Client: How does an antibody grip a surface where hydrophobic side chains lie among charged and polar ones? That is the problem posed by this helix-turn-helix domain XRE family transcriptional regulator.

The target: MGMSLKVTCIDTITHNMKGGDKMHRIEMQQARKSLGKSQRVMSIELELSESYIRQIEYGVKEPGGKTMLKISKYLGVPAEILFKDLLS

The starting Fv: VH: QVQLVQSGAEMKKPGSSVKVSCKASGGAFNRILIDWVRQAPGQGLEWMGGIDLSDGNTKYAEKFQGRLTITADRATNTAYMELSSLRFEDTAIYYCARSFPLGIGTYVIFYWGQGTLVTVSS VL: DIVMTQSPLSLPVTPGEPASISCRSNQSLLHSDGKNNLNWYLQRPGQSPQVLIYFASSRYPGVPDRFSGSGSGTDFTLKISRVEAEDVGVYYCMQSLEFPFTFGPGTKVDIK

Backbone model:
Amino acid sequence: MGMSLKVTCIDTITHNMKGGDKMHRIEMQQARKSLGKSQRVMSIELELSESYIRQIEYGVKEPGGKTMLKISKYLGVPAEILFKDLLS
Amino acid sequence: QVQLVQSGAEMKKPGSSVKVSCKASGGAFNRILIDWVRQAPGQGLEWMGGIDLSDGNTKYAEKFQGRLTITADRATNTAYMELSSLRFEDTAIYYCARSFPLGIGTYVIFYWGQGTLVTVSS
Amino acid sequence: DIVMTQSPLSLPVTPGEPASISCRSNQSLLHSDGKNNLNWYLQRPGQSPQVLIYFASSRYPGVPDRFSGSGSGTDFTLKISRVEAEDVGVYYCMQSLEFPFTFGPGTKVDIK
């Protein structure tokens, strides 16, 4: 099974910093990048699928509480910041 | 929840040193970054320096280089600042603050300790 | 060091009315990643500072939506759409683009 990394140019989160209706989790993306980790590497290290990590980061998926805490510990950022759309 | 608890107020004489502690608690994070910021009476906020508790790396504002030492105890998640050769102008509230890396070389302070008043007087 | 300025330094307000605070830097705060490293803090009387806004316009969780931040590069604005009594205090902008981190001089907001 090949874990090919397909980098897509659908990451428009950095251009939409204004508050509003977007569910994109920009703080998650920025925290991941600060560690120098791709979505693929992060997924391997957390034992989650790359697609799932991507969908969480883009606001498509709502992870359960246990997964939120794993991501928070991994990234070094409080879950309420990473998932502020869910943990208001 | 993330909390920063600082040691109590200090009364110091000119020429002496003060050591202030800051214990970080709440959450299980792989990385803890502590900054020190002071505020003289009636004045604004002044960043002094910071430390990454994971590796002990420090940064200092040039103004404090040579007088300020920031250390940490990783076992207790506690940062310390020690300011030597105290002057009357060092009378201030000293805050620890916790920053978080949200981008390459980018940090944001989200949490502040309660502050520690250090009074330097004869 | 990046120099931060704020205007006005003192802002008397009437409850229910809007308020606006300007922050300016002598260097662009726009990072190569597209984010402005400008943050806003409120220090209420007798309290520690607390975060309101990060990345120029991102509201910290739990901060009321009457607070909004805008701007890019060197010019930034914090707006309070309808001032409340609890909004009294000193508002600081801070750049976190490069060390040493530097704050504006503060804007004291008080009820007139």

HC and LC denote the heavy and light chains, each numbered sequentially.

Consultant: Every structure and outcome here is a model's prediction, and none has been checked by experiment. Each mutant is compared with the working design, initially the starting Fv.

Client: What does LC S57→D do? This CDR-L2 serine has no stable contact with the target.

Consultant: It is predicted to be tolerated, and the working design stays. The aspartate finds no steady partner either, although LC D33 now rests against target Q30.

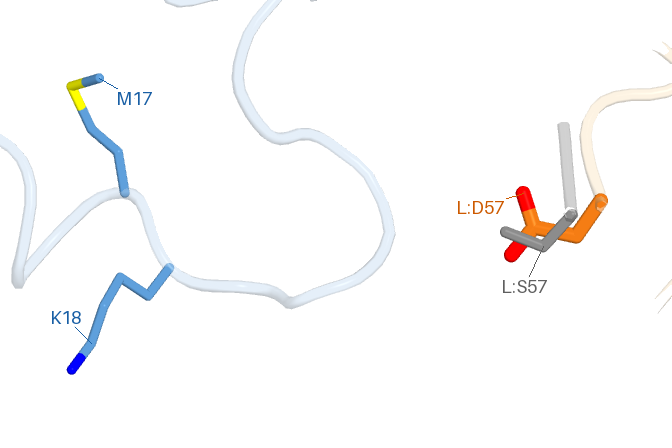
LC S57→D near target M17 and K18, with the old side chain gray, the new one orange and target residues blue. Here and below, any dashes link polar atoms that lie close in one sampled model; a bond that most other predictions lack is treated as absent in the text.

Client: And LC Y54→F? This framework tyrosine lies against target E27 and hydrogen-bonds to both E27 and K84.

Consultant: Predicted affinity falls, and no reliable binding pose emerges. Phenylalanine keeps the ring but lacks the hydroxyl, which probably serves as the link to those charged side chains.

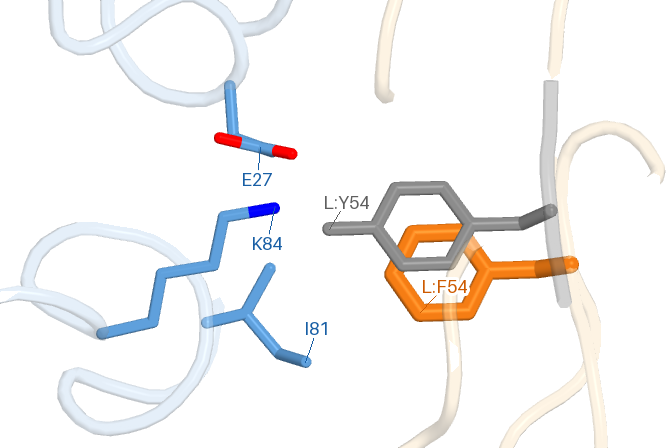
LC Y54→F with target E27, I81 and K84.

Client: HC G103, in CDR-H3, makes a backbone-to-backbone hydrogen bond with target Q30. What about HC G103→D?

Consultant: It underperforms badly in silico, with no trustworthy pose. Glycine lets a loop approach a helix closely, and a charged side chain may not fit there.

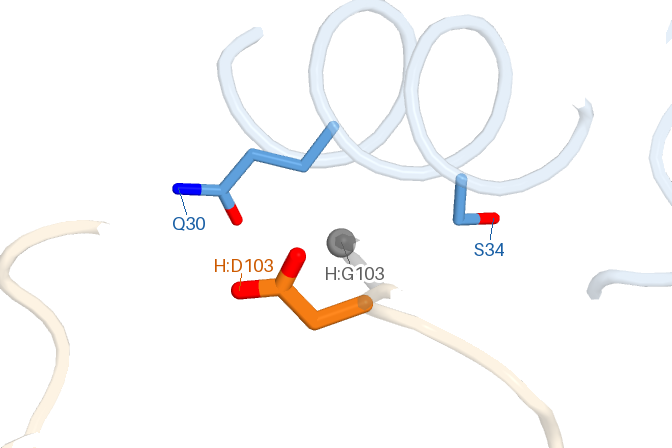
HC G103→D with target Q30 and S34.

Client: HC F100, also in CDR-H3, covers target G76, V77 and P78. How does HC F100→R fare?

Consultant: It is predicted to be severely damaging, and the model cannot place the antibody with confidence. That target loop is nonpolar, so a long, charged side chain is presumably a poor substitute for a fitted ring.

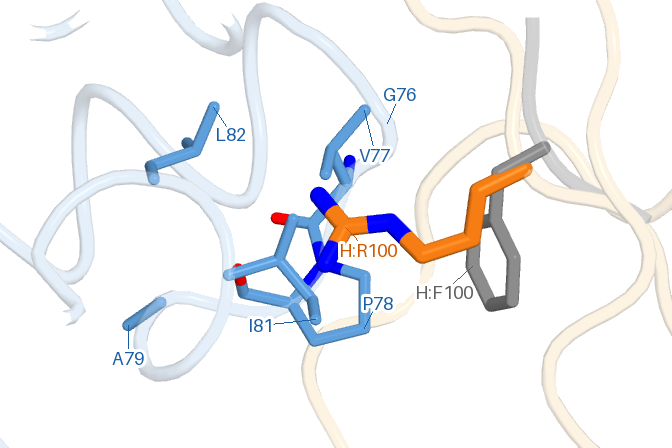
HC F100→R overlaid beside target G76, V77, P78, A79, I81 and L82.

Client: What of LC F55→L, at a CDR-L2 position without lasting target contact?

Consultant: Predicted affinity is about level, so it is not adopted. Leucine also stays unengaged. LC K35 gains a hydrogen bond to target Q30 while HC G103 loses its own, which may even out.

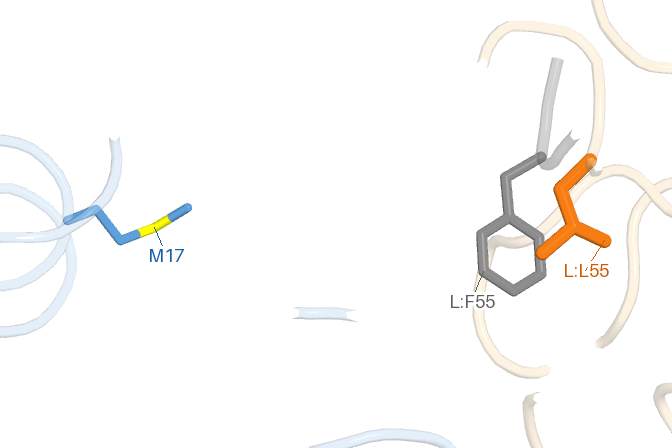
LC F55→L near target M17.

Client: HC L102, in CDR-H3, sits against target E27 and V77. What happens with HC L102→Y?

Consultant: Predicted affinity falls steeply, and the pose becomes uncertain. A rigid aromatic ring may be too bulky for the space that leucine fills.

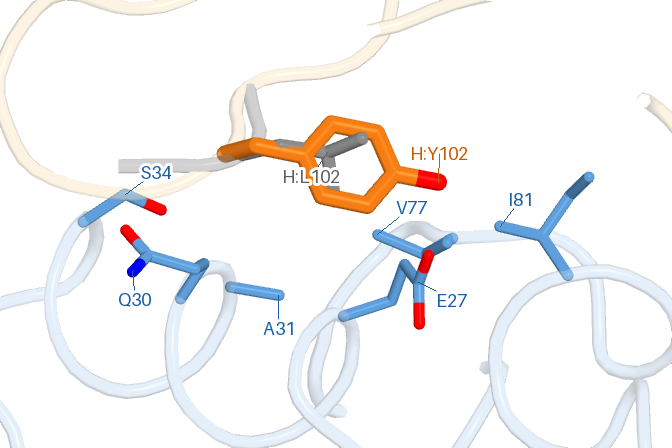
HC L102→Y with target E27, Q30, A31, S34, V77 and I81.

Client: Its neighbor HC P101 only grazes target A31, S34 and V77. What about HC P101→I?

Consultant: The substitution is predicted to be tolerated, without earning a place. Isoleucine brushes S34 and V77, and the pose shifts. HC F110 gains packing on target P78, but HC G103 loses its bond to Q30 and LC Y54 its packing on E27.

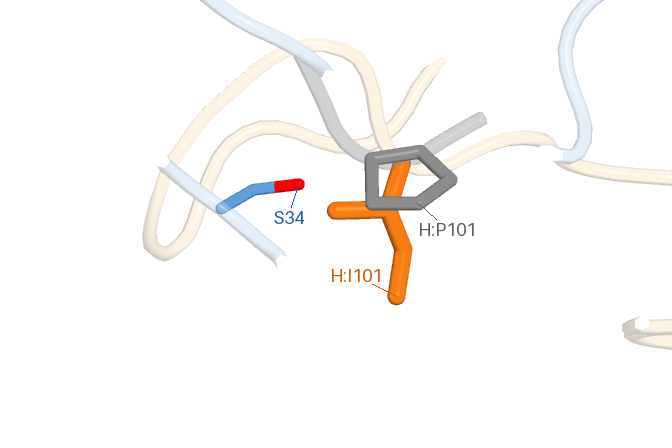
HC P101→I with target S34.

Client: And HC L102→H, replacing that leucine against target E27 and V77?

Consultant: This mutant underperforms by a wide margin in silico and has no dependable pose. Histidine is smaller than tyrosine, so size may not be the whole story. Both put a flat ring with polar atoms where a branched hydrocarbon sits.

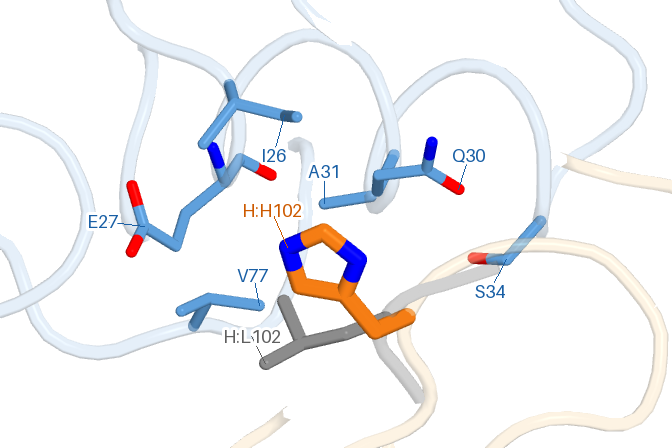
HC L102→H overlaid beside target I26, E27, Q30, A31, S34 and V77.

Client: HC F29, in CDR-H1, also lies on target G76, V77 and P78. What does HC F29→W do?

Consultant: Predicted affinity hardly moves, and phenylalanine stays. Tryptophan makes only glancing contact with target S72, K73 and G76. The contacts do not explain why losing that packing costs so little.

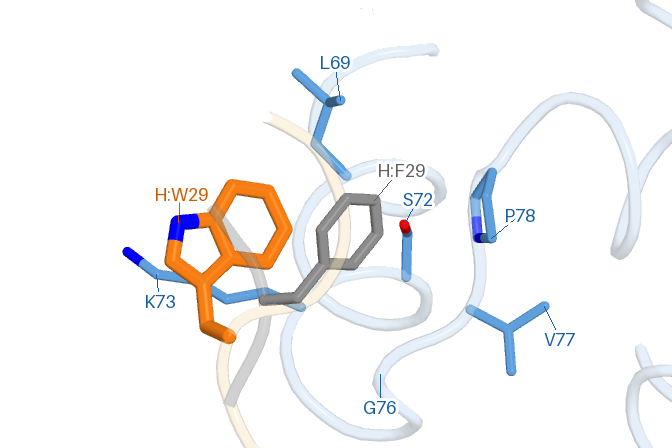
HC F29→W with target L69, S72, K73, G76, V77 and P78.

Client: What about HC G103→E, at the glycine bonded to the backbone of target Q30?

Consultant: It is predicted to be highly damaging, with no credible pose. Extra length does not rescue an acidic side chain. Crowding, charge or lost backbone flexibility could each account for both substitutions here.

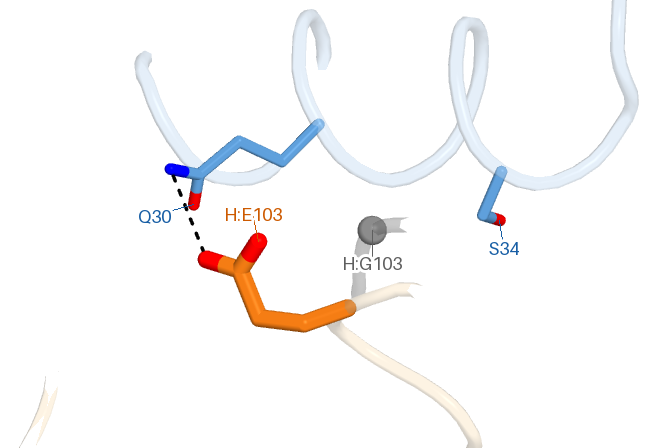
HC G103→E with target Q30 and S34.

Client: HC R31, in CDR-H1, just skims target G76. How does HC R31→H compare?

Consultant: It performs about equally in silico and is left aside. Histidine settles against target L35, and the HC G103 backbone gains a hydrogen bond to S34. Evidently, added contacts need not raise predicted affinity.

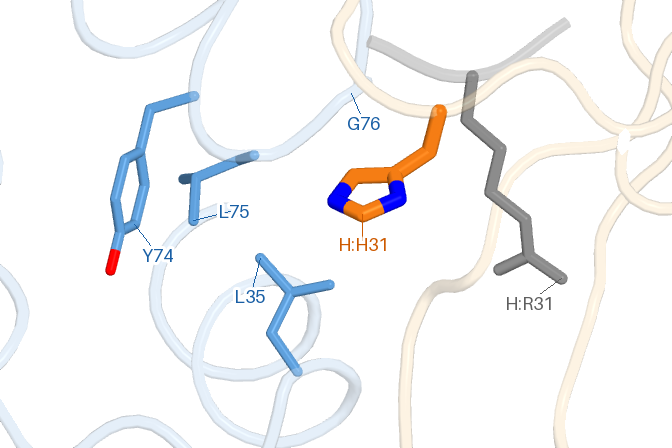
HC R31→H with target L35, Y74, L75 and G76.

Client: Next door, HC N30 leans on target K73 and hydrogen-bonds to its backbone. What about HC N30→Q?

Consultant: That is predicted to be tolerated, leaving the working design unchanged. The longer amide loses the bond and scarcely reaches K73, suggesting that this contact contributes little.

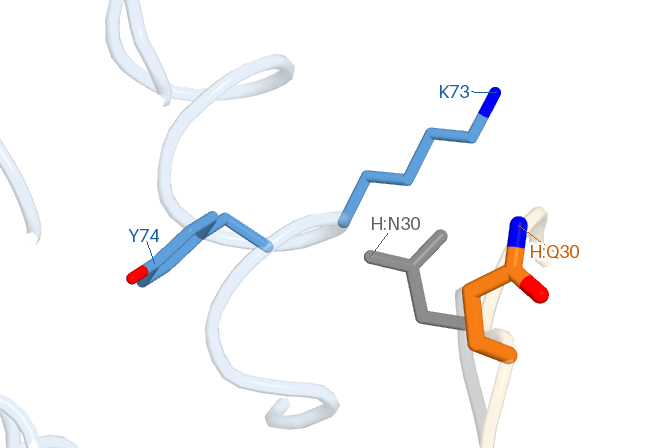
HC N30→Q with target K73 and Y74.

Client: LC D33, in CDR-L1, touches target Q30 only lightly. What does LC D33→N do?

Consultant: Predicted affinity rises, and this mutant becomes the working design. Asparagine both packs against Q30 and hydrogen-bonds to it. A neutral amide can donate as well as accept, which probably suits glutamine better than a carboxylate does.

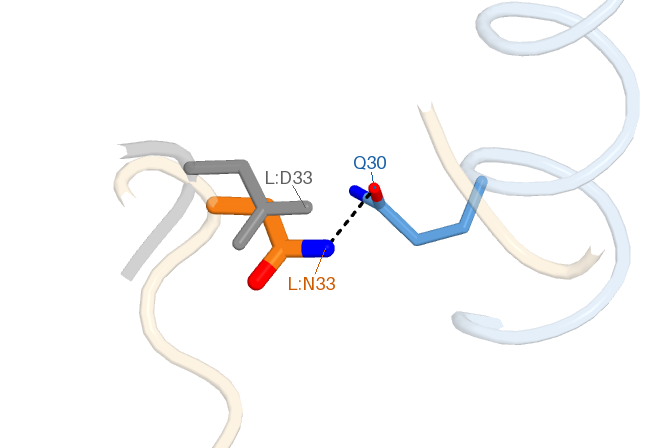
LC D33→N with target Q30.

Client: In this working design, HC L102 rests on target V77. How does HC L102→Y fare in that setting?

Consultant: Again it underperforms heavily in silico, without a convincing pose. The new LC asparagine apparently does nothing to relieve the ring's poor fit.

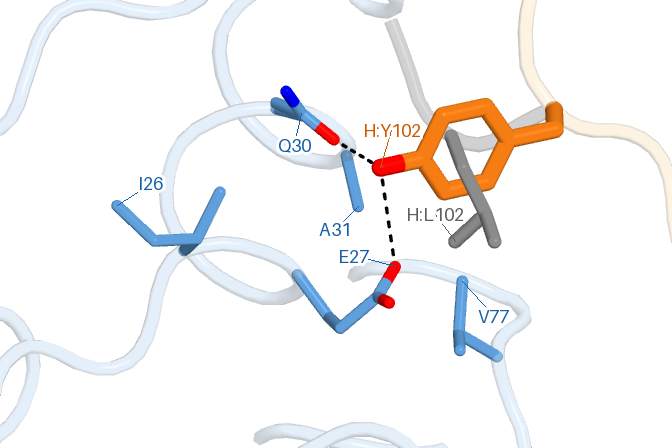
HC L102→Y with target I26, E27, Q30, A31 and V77.

Client: And LC S96→N? That CDR-L3 serine makes no consistent target contact.

Consultant: It is predicted to be advantageous and joins LC D33→N in the working design. The asparagine has no steady target contact either. Elsewhere, HC L102 regains packing on target E27 and the LC R59 backbone bonds to K84, while HC F100 leaves G76. The effect may be indirect, but the contacts do not show how.

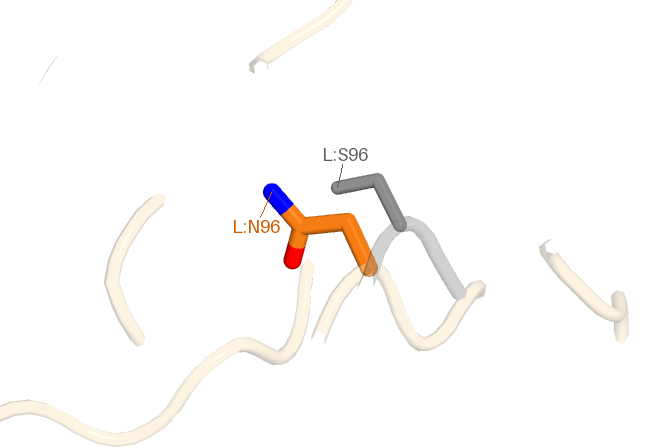
LC S96→N, with no target residue close enough to be drawn.

Client: LC P61, in CDR-L2, now sits against target E80 and I81. What happens with LC P61→I?

Consultant: Predicted affinity rises sharply, so the working design takes this substitution too. Isoleucine packs against target E80, K84, L87 and S88. Its branched hydrocarbon probably covers L87 and the nonpolar stems of the charged residues better than proline can. Elsewhere, HC L102 reaches target A31, HC Y111 hydrogen-bonds to E80 and LC F55 meets I26, while HC N30 loses its bonds to K73.

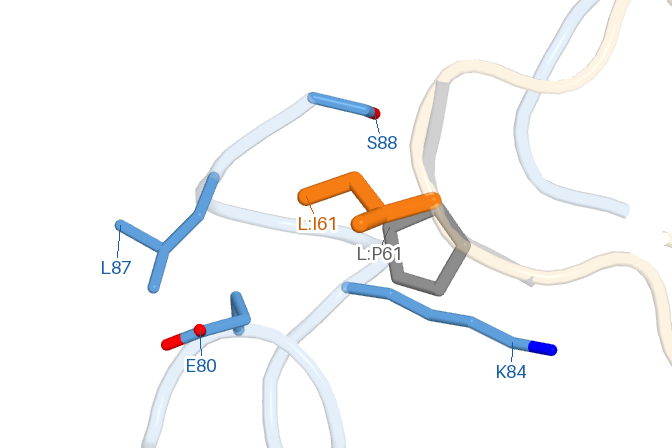
LC P61→I overlaid beside target E80, K84, L87 and S88.

Client: HC F100 now lies on target V77 and P78. What about HC F100→W?

Consultant: It is predicted to be strongly damaging and is not kept. Tryptophan touches V77, P78 and also I81, but the antibody adopts a different pose. Since arginine also fares poorly, the site seems to need phenylalanine's size and shape as well as its nonpolar character.

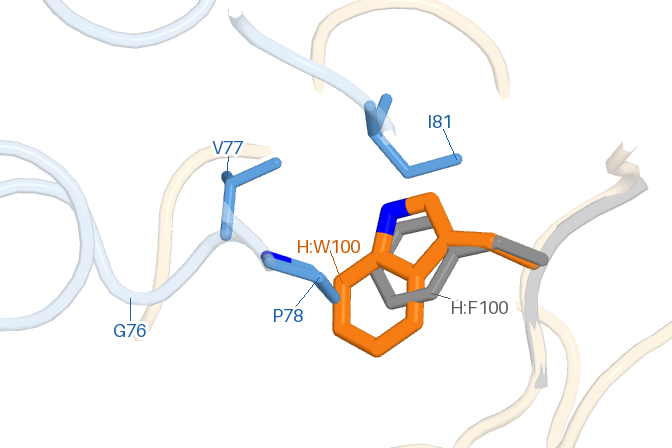
HC F100→W overlaid beside target G76, V77, P78 and I81.

Client: Which design is best overall?

Consultant: The one carrying LC D33→N + LC S96→N + LC P61→I. It far outperforms the starting Fv in silico, and its interface is modelled with confidence.

Its sequence: VH: QVQLVQSGAEMKKPGSSVKVSCKASGGAFNRILIDWVRQAPGQGLEWMGGIDLSDGNTKYAEKFQGRLTITADRATNTAYMELSSLRFEDTAIYYCARSFPLGIGTYVIFYWGQGTLVTVSS VL: DIVMTQSPLSLPVTPGEPASISCRSNQSLLHSNGKNNLNWYLQRPGQSPQVLIYFASSRYIGVPDRFSGSGSGTDFTLKISRVEAEDVGVYYCMQNLEFPFTFGPGTKVDIK

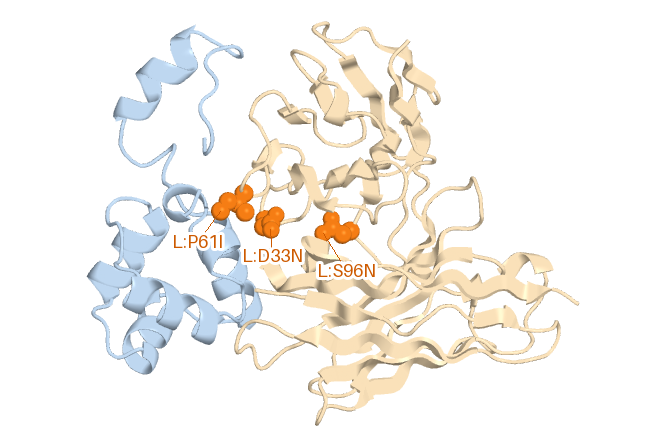
The whole final complex, with the target pale blue, the binder pale orange and side chains that differ from the start as orange spheres.

Client: So what does this target want from a binder?

Consultant: The predictions favor closely fitted nonpolar side chains around target V77: phenylalanine at HC 100 on V77 and P78, and leucine at HC 102 against E27, A31 and V77. HC F29 covers the same loop but accepts tryptophan. HC F110 and LC Y60 lie on target I81, although neither is varied here. A branched hydrophobe, isoleucine, is favored at LC 61, reaching toward L87.

For the polar residues, they favor a tyrosine hydroxyl at LC 54 for target E27 and K84, a neutral amide at LC 33 for Q30, and glycine at HC 103, whose backbone bonds to Q30 and S34. Asparagine at LC 96 is also preferred, for unclear reasons.

They argue against acidic side chains at HC 103, tyrosine or histidine at HC 102, arginine or tryptophan at HC 100, and removing the hydroxyl from LC Y54.